Side-chain replacements in a nanobody against an Actinoplanes LEA14-like protein

The target was the LEA14-like desiccation-related protein from Actinoplanes.

Target sequence: MRRDLRFVKAPRWLLAGVTAVVCAWVAVGSRTEGVGSEEVSQHSALTFDVSSTPVKDLYPGARKRTKLTVTNPYPFPIEVRSLEARLASTSKRSCRVIAANLQVGQHLGKLPLTVPAGKKKAAGEFELRMPNSVADDCQRTTFRLRITASARKAGR

Starting nanobody, numbered sequentially along the chain: QVQLQESGGGLVQAGGSLRLSCAASGNILRIFKTGWYRQAPGKERELVASIYFYGLTDYADSVKGRFTISRDNAKNTVYLQMNSLKPEDTAVYYCAAKLLGRGSDTTGTTDFMDYWGQGTQVTVSS

Modelled complex:
């Protein structure tokens, strides 16, 4: 039995009659899928795309930035509120996906970011650092990021 | 839960045309985006074109003006019309689908497609 519900508050004119009994029945009887309609409309997941430029030509001690683009395929604007990145893969198997080979910094850019309906928009950057301890096989490797972004439907 | 079947590949001379088809079956109402990717020998797989369920399309710069992605909702099929083909277009072409996110929170991700077809070879001879 699902219980992802919100309590329905009794109207003021109901309080005059049977407040305690009505509240008990409302708490039990109104835990319905109907509360989900507000939660679904306000908190429904939206899927959108983030892309980043591949990072090439890193060398020990280098710092480079990868540029981000958000694609909003919806007919309404979205507001991106957070972006996080991690190293996902490299172009060489011998270059392992570990912090000793490449470190991903925090997001650089203004948030929140509004992306208009049906548009792409630049979404800042991540700084990448190749530590001096990097494996030799990681030089001349293309590094790819997995970026996770959170957003909501923008106003209106 | 989604199956993708490509067809329409083959051998064609430079300057020629091919039309690839990607038929989708299963839980297709949850498809957010369908894309065509290609991988040439010795190269990384790259996005060629994509179409979102609201109809927005996107193309790699190398194919803009020559390739067109489209969708027939009645047949649950996505097409890639490839015109003015060049030898550099030679690759295995893959159809891929990304599903709508699950749960109550909104997320965007990169470089993630949920389902892939087995691929169809396109060879462009000079």
């Amino acid at each position: 039995m699902r219980r992802d519900l919100r309590f329905v508050k009794a109207p003021r004119w109901l309080l005059a009659g049977v407040t305690a009994v009505v509240c008990a029945w409302v708490a039990v009887g109104s835990r319905t899928e109907g509360v989900g309609s507000e939660e679904v409309s306000q908190h429904s997941a939206l899927t959108f795309d983030v892309s980043s430029t591949p990072v090439k030509d890193l060398y020990p001690g280098a710092r480079k930035r990868t540029k981000l683009t958000v694609t909003n395929p919806y007919p309404f604007p979205i507001e991106v509120r957070s972006l996080e990145a991690r190293l996902a893969s490299t172009s060489k198997r011998s270059c392992r996906v570990i912090a000793a080979n490449l470190q991903v910094g925090q997001h650089l850019g203004k948030l929140p970011l509004t992306v208009p309906a049906g548009k792409k928009k630049a979404a800042g950057e991540f700084e990448l650092r190749m530590p001096n301890s990097v494996a030799d096989d990681c030089q001349r490797t293309t590094f790819r990021l997995r970026i996770t972004a959170s957003a909501r439907k923008a106003g209106r | 839960q989604v199956q993708l079947q490509e067809s329409g590949g083959g051998l064609v001379q430079a300057g020629g045309s091919l039309r690839l088809s990607c038929a989708a079956s299963g839980n297709i109402l949850r498809i957010f985006k369908t894309g065509w990717y290609r991988q040439a020998p010795g190269k990384e797989r790259e996005l060629v074109a994509s179409i979102y369920f609201y109809g927005l399309t996107d193309y790699a710069d190398s194919v803009k003006g020559r390739f067109t992605i489209s969708r027939d909702n009645a047949k649950n099929t996505v097409y890639l019309q490839m015109n003015s083909l060049k030898p550099e277009d030679t690759a295995v072409y893959y159809c891929a689908a990304k599903l709508l996110g699950r749960g109550s929170d909104t997320t965007g991700t990169t470089d993630f497609m949920d389902y892939w077809g087995q691929g169809t070879q396109v060879t462009v001879s000079s």

All structures and binding effects described here were computed, not measured.

Trial 1. The predicted affinity of the Y52S variant came out far behind that of the template (the best design so far, here the starting nanobody). In CDR2, Y52 had hydrogen-bonded to target D49 and packed against target D49, T71 and P73. The variant could not be placed reliably, perhaps because serine is too short to do either job.

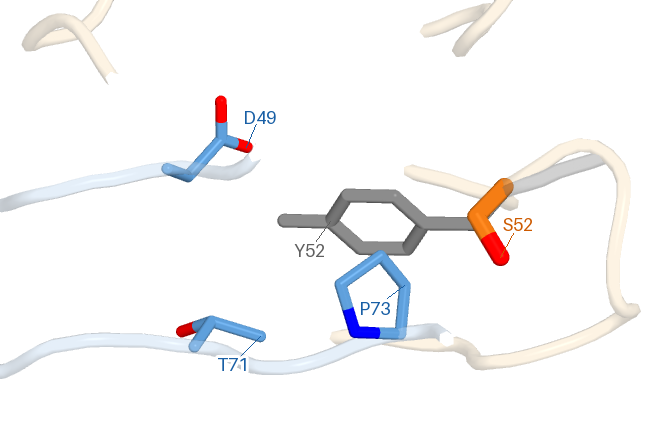
Y52S overlaid on the template's pose by target D49, T71 and P73, with the old side chain gray, the new one orange and target residues blue. Here and below, any dashes link polar atoms that lie close in one sampled model; the description keeps to bonds found in a majority of the models.

Trial 2. With T106Y in CDR3, predicted binding was about the same as the template's. Threonine had hydrogen-bonded to the backbone of target S44, L46 and A151. In a shifted pose, tyrosine bonded only to A151, through its main chain, but extended the packing to target F76, R152 and K153. Gains and losses may have cancelled, and the template stayed.

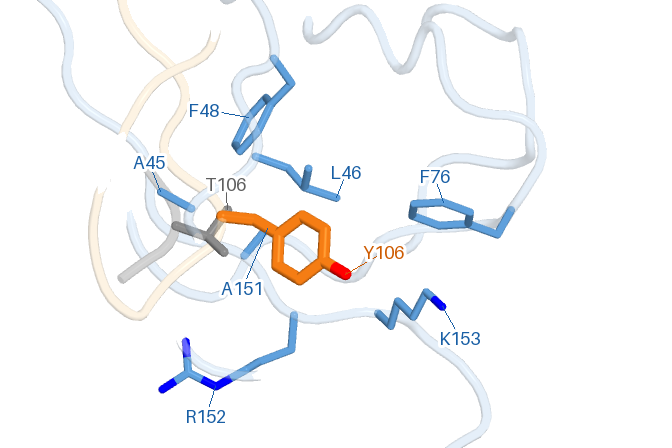
T106Y among target L46, F48, F76, A151, R152 and K153.

Trial 3. In silico, the affinity of the CDR3 variant L100N/T110L declined relative to the template. N100 gained a hydrogen bond to target T47, but L110 kept none of threonine's contacts, which included hydrogen bonds to the backbone of target L145 and I147. Losing the hydroxyl was a plausible cause, though neither replacement was tested alone.

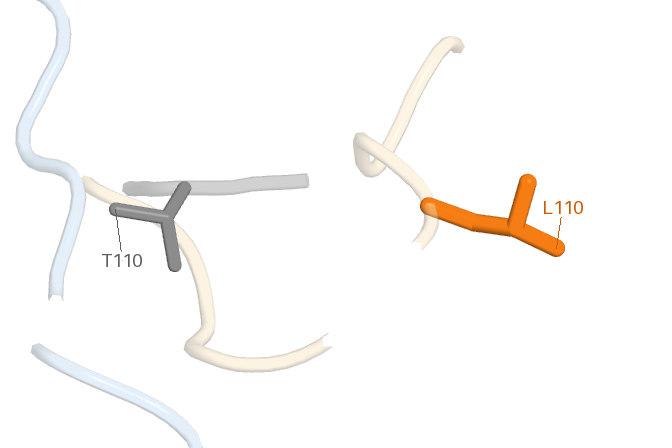
T110L, with the template overlaid on the new pose.

Trial 4. For L99I/F112L, both in CDR3, computed binding stayed put, and the pair was not kept. Before and after, binder position 99 only grazed target T47 and position 112 only grazed target R146, so exchanging hydrophobic side chains there probably put little at stake.

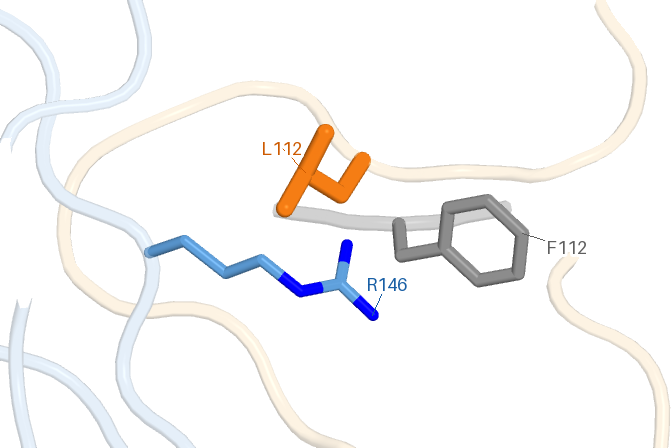
F112L beside target R146.

Trial 5. With L100F, predicted binding improved, and this variant became the template. Leucine had brushed target T47, and the larger ring lightly touched target Y74 too. Further along CDR3, T107 and T109 gained main-chain hydrogen bonds to target F48 and V50, although other contacts were lost and binder D111 approached the like-charged target D49. The ring's own slight contacts hardly explained the gain; it may have helped the loop settle.

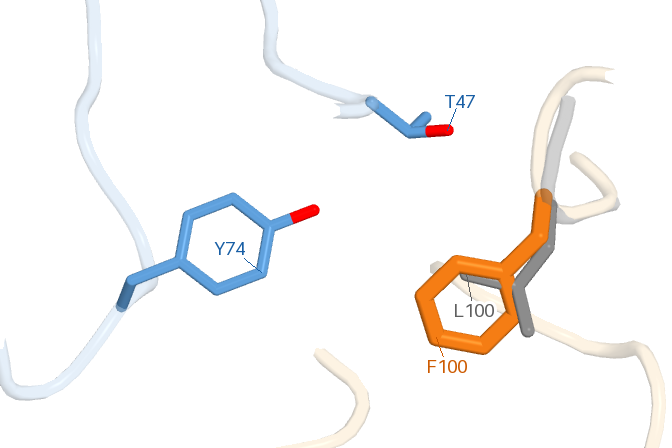
L100F near target T47 and Y74, with the earlier binder overlaid on the new pose.

Trial 6. Modelled affinity after Y52L/D111S stood far below the template's, and no dependable pose emerged. D111S removed a CDR3 charge near target D49, which might have eased repulsion, but leucine lacks the ring and hydroxyl that binder Y52 had used. Trial 1 made Y52L the likelier cause without proving it.

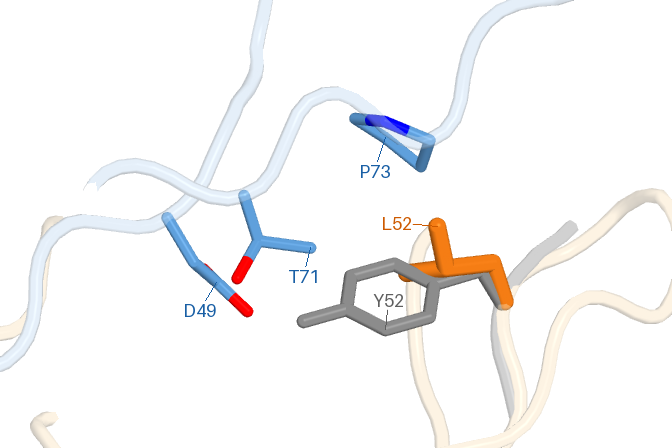
Y52L overlaid on the template's pose by target D49, T71 and P73.

Trial 7. The T107I variant came out even with the template in predicted affinity and was not adopted. The pose moved, and this CDR3 position lost its main-chain hydrogen bond to target F48 without finding another lasting contact. That bond therefore seemed dispensable.

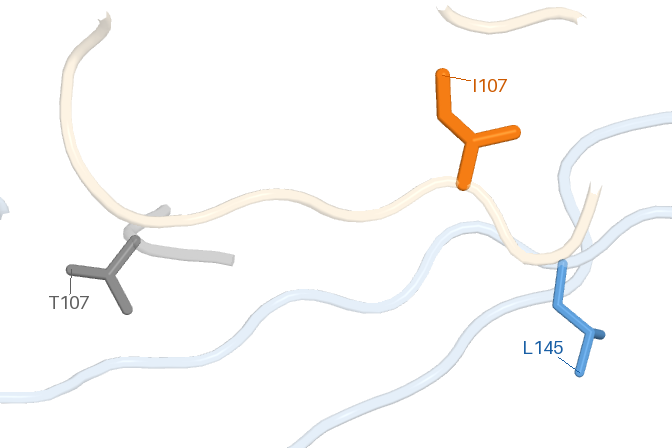
T107I near target L145, with the template overlaid on the new pose.

Trial 8. With D58N/F100Y in place, binding was predicted to be weaker than the template's. In CDR2, the salt bridge from D58 to target K120 became a hydrogen bond from a neutral amide. Binder Y100 only skimmed target P11, A45, T47 and Y74. The lost charge pairing could explain the decline, but so might the added hydroxyl.

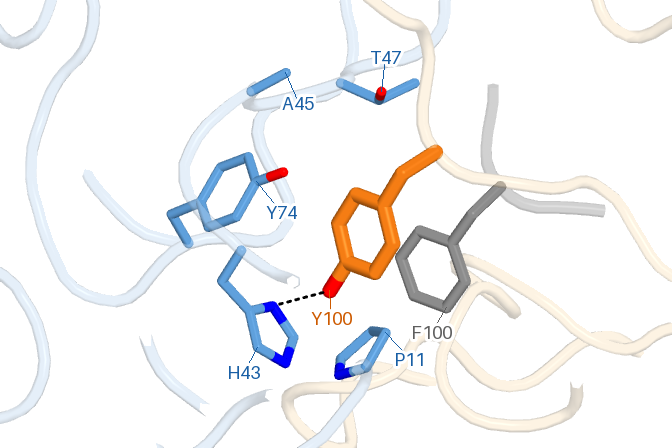
F100Y with target P11, H43, A45, T47 and Y74.

Trial 9. In silico, the affinity of D58R/F100S fell steeply relative to the template. Arginine put a positive charge by target K120 in place of the salt bridge, while serine removed the ring gained in trial 5. The pose shifted, and binder Y52 came off target T71. Either replacement, or both, could have been responsible.

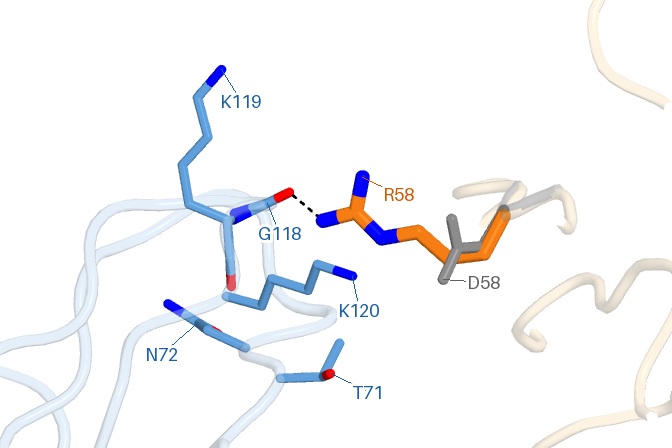
D58R near target T71, G118, K119 and K120, with the template overlaid on the new pose.

Trial 10. For F32W/R102Y, computed binding went down. In CDR1, F32 had rested against target T47, F48 and P73; tryptophan added packing on target D49 and a hydrogen bond to target Y74. However, binder Y52 left target T71, and binder T107 and G108 lost their main-chain bonds to the target. The bulkier ring may have displaced the binder. Position 102 in CDR3 made only glancing contact with either side chain.

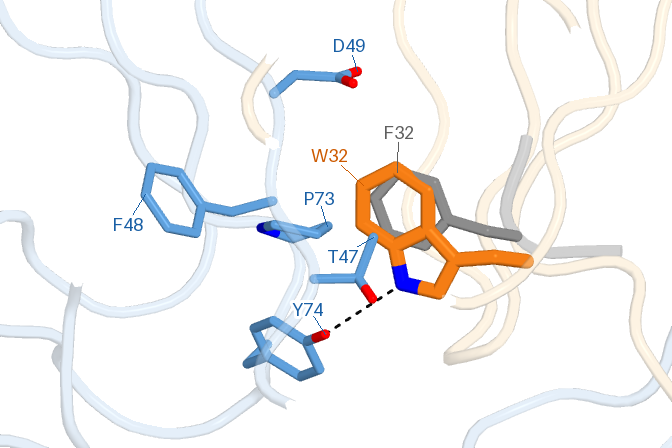
F32W among target T47, F48, D49, P73 and Y74.

Trial 11. Predicted binding suffered badly with Y52R/G108T, and the variant had no trustworthy pose. Arginine might have paired with target D49, but it gave up tyrosine's aromatic packing. Threonine added a branched side chain where CDR3 had bonded, backbone to backbone, with target A149. The two effects could not be separated.

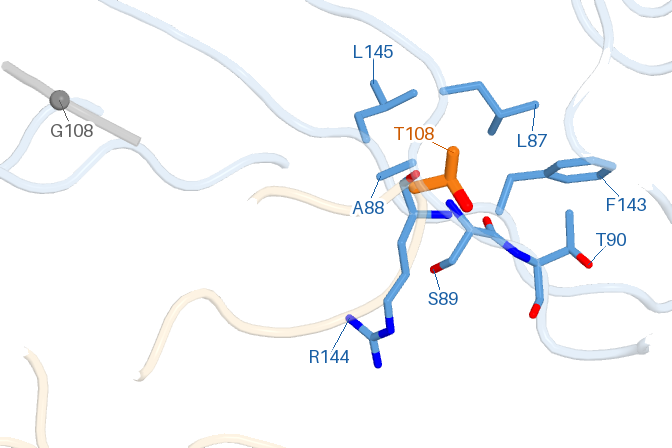
G108T overlaid on the template's pose near target L87 to T90 and F143 to L145.

Trial 12. Expected affinity after Y52T stood far below the template's. Threonine just reached target P73, losing the hydrogen bond to target D49 and the packing on D49 and T71. Together with Y52S, this suggested that a hydroxyl was of little use here without the ring's reach and surface.

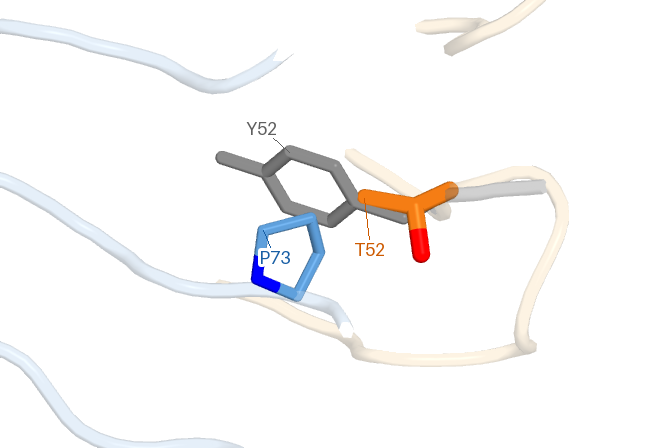
Y52T by target P73, with the template overlaid on the new pose.

Trial 13. F112L alone came out even with the template in computed affinity and was not retained. In this template, binder F112 lay against target R146, which leucine scarcely reached. As in trial 4, the ring appeared to contribute little.

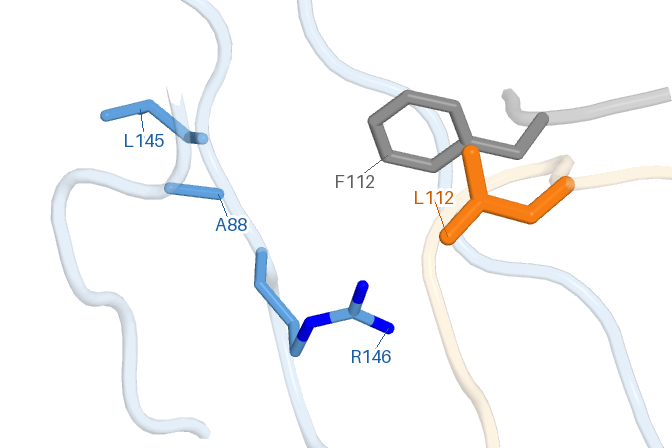
F112L with target A88, L145 and R146.

Trial 14. With F32W/F112L in place, modelled binding was weaker than the template's. Binder W32 hydrogen-bonded to the backbone of target T47, and L112 made no stable contact. Binder Y52, T107 and G108 lost the same contacts as in trial 10. Since F112L alone had been neutral, tryptophan was the probable cause, gaining contacts locally at a cost elsewhere.

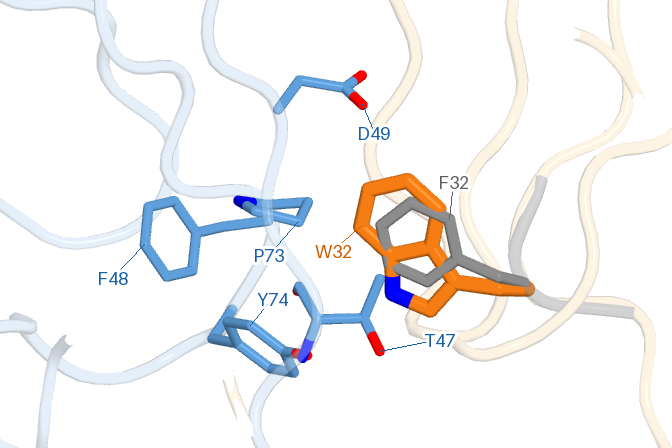
F32W beside target T47, F48, D49, P73 and Y74.

Trial 15. In silico, the affinity of Y54S/T109D improved over the template, and both replacements were kept. In CDR2, serine exchanged tyrosine's packing on target Y74 and P75 for a hydrogen bond to the backbone of target P73. In CDR3, position 109 exchanged its main-chain bond to target V50 for a salt bridge with target R144. As the pose shifted, binder D111 also paired with R144 and binder F53 met target P73, while T107 and G108 lost their main-chain bonds. Two carboxylates plausibly suited the arginine, but neither replacement could be credited alone.

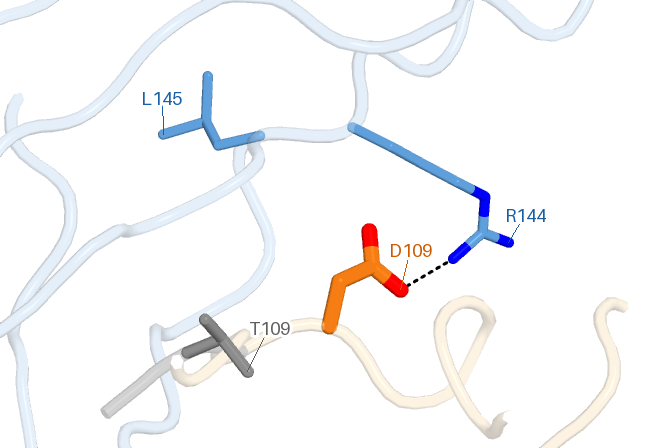
T109D by target R144 and L145, with the earlier binder overlaid on the new pose.

The best design overall was Y54S/L100F/T109D. It was predicted to bind far better than the starting nanobody, with moderate confidence in its modelled interface.

Final sequence: QVQLQESGGGLVQAGGSLRLSCAASGNILRIFKTGWYRQAPGKERELVASIYFSGLTDYADSVKGRFTISRDNAKNTVYLQMNSLKPEDTAVYYCAAKLFGRGSDTTGDTDFMDYWGQGTQVTVSS

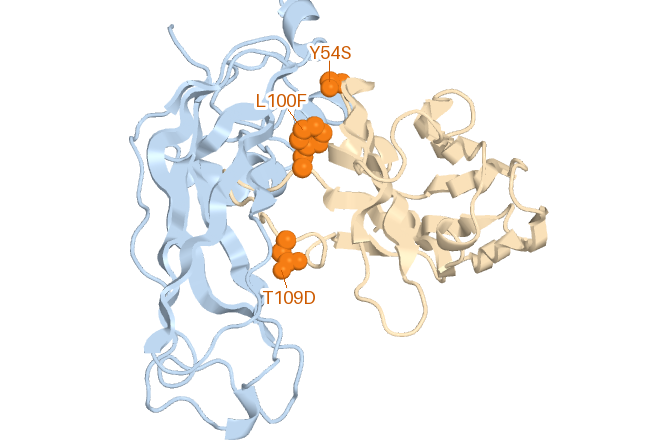
The final complex, with the target pale blue, the binder pale orange and the Y54S/L100F/T109D side chains as orange spheres.

The predictions favored a binder that covered target T47 to D49 and T71 to Y74 with aromatic side chains and met nearby charges with opposite ones. Tyrosine at binder position 52 was the clearest preference, since every variant lacking it fared far worse. Phenylalanine was preferred to leucine at binder position 100, and apparently to tryptophan at 32. Binder K33 paired with target D49 but was never varied.

On the evidence of paired replacements only, the predictions also favored binder D58 facing target K120, and a small polar S54 together with an acidic D109, which joined binder D111 at target R144. Binder positions 99, 106, 107 and 112 tolerated the replacements tried, without benefit. The changes to avoid were replacing Y52 and enlarging F32 and, less certainly, neutralizing or reversing the charge of D58 or putting leucine in place of T110.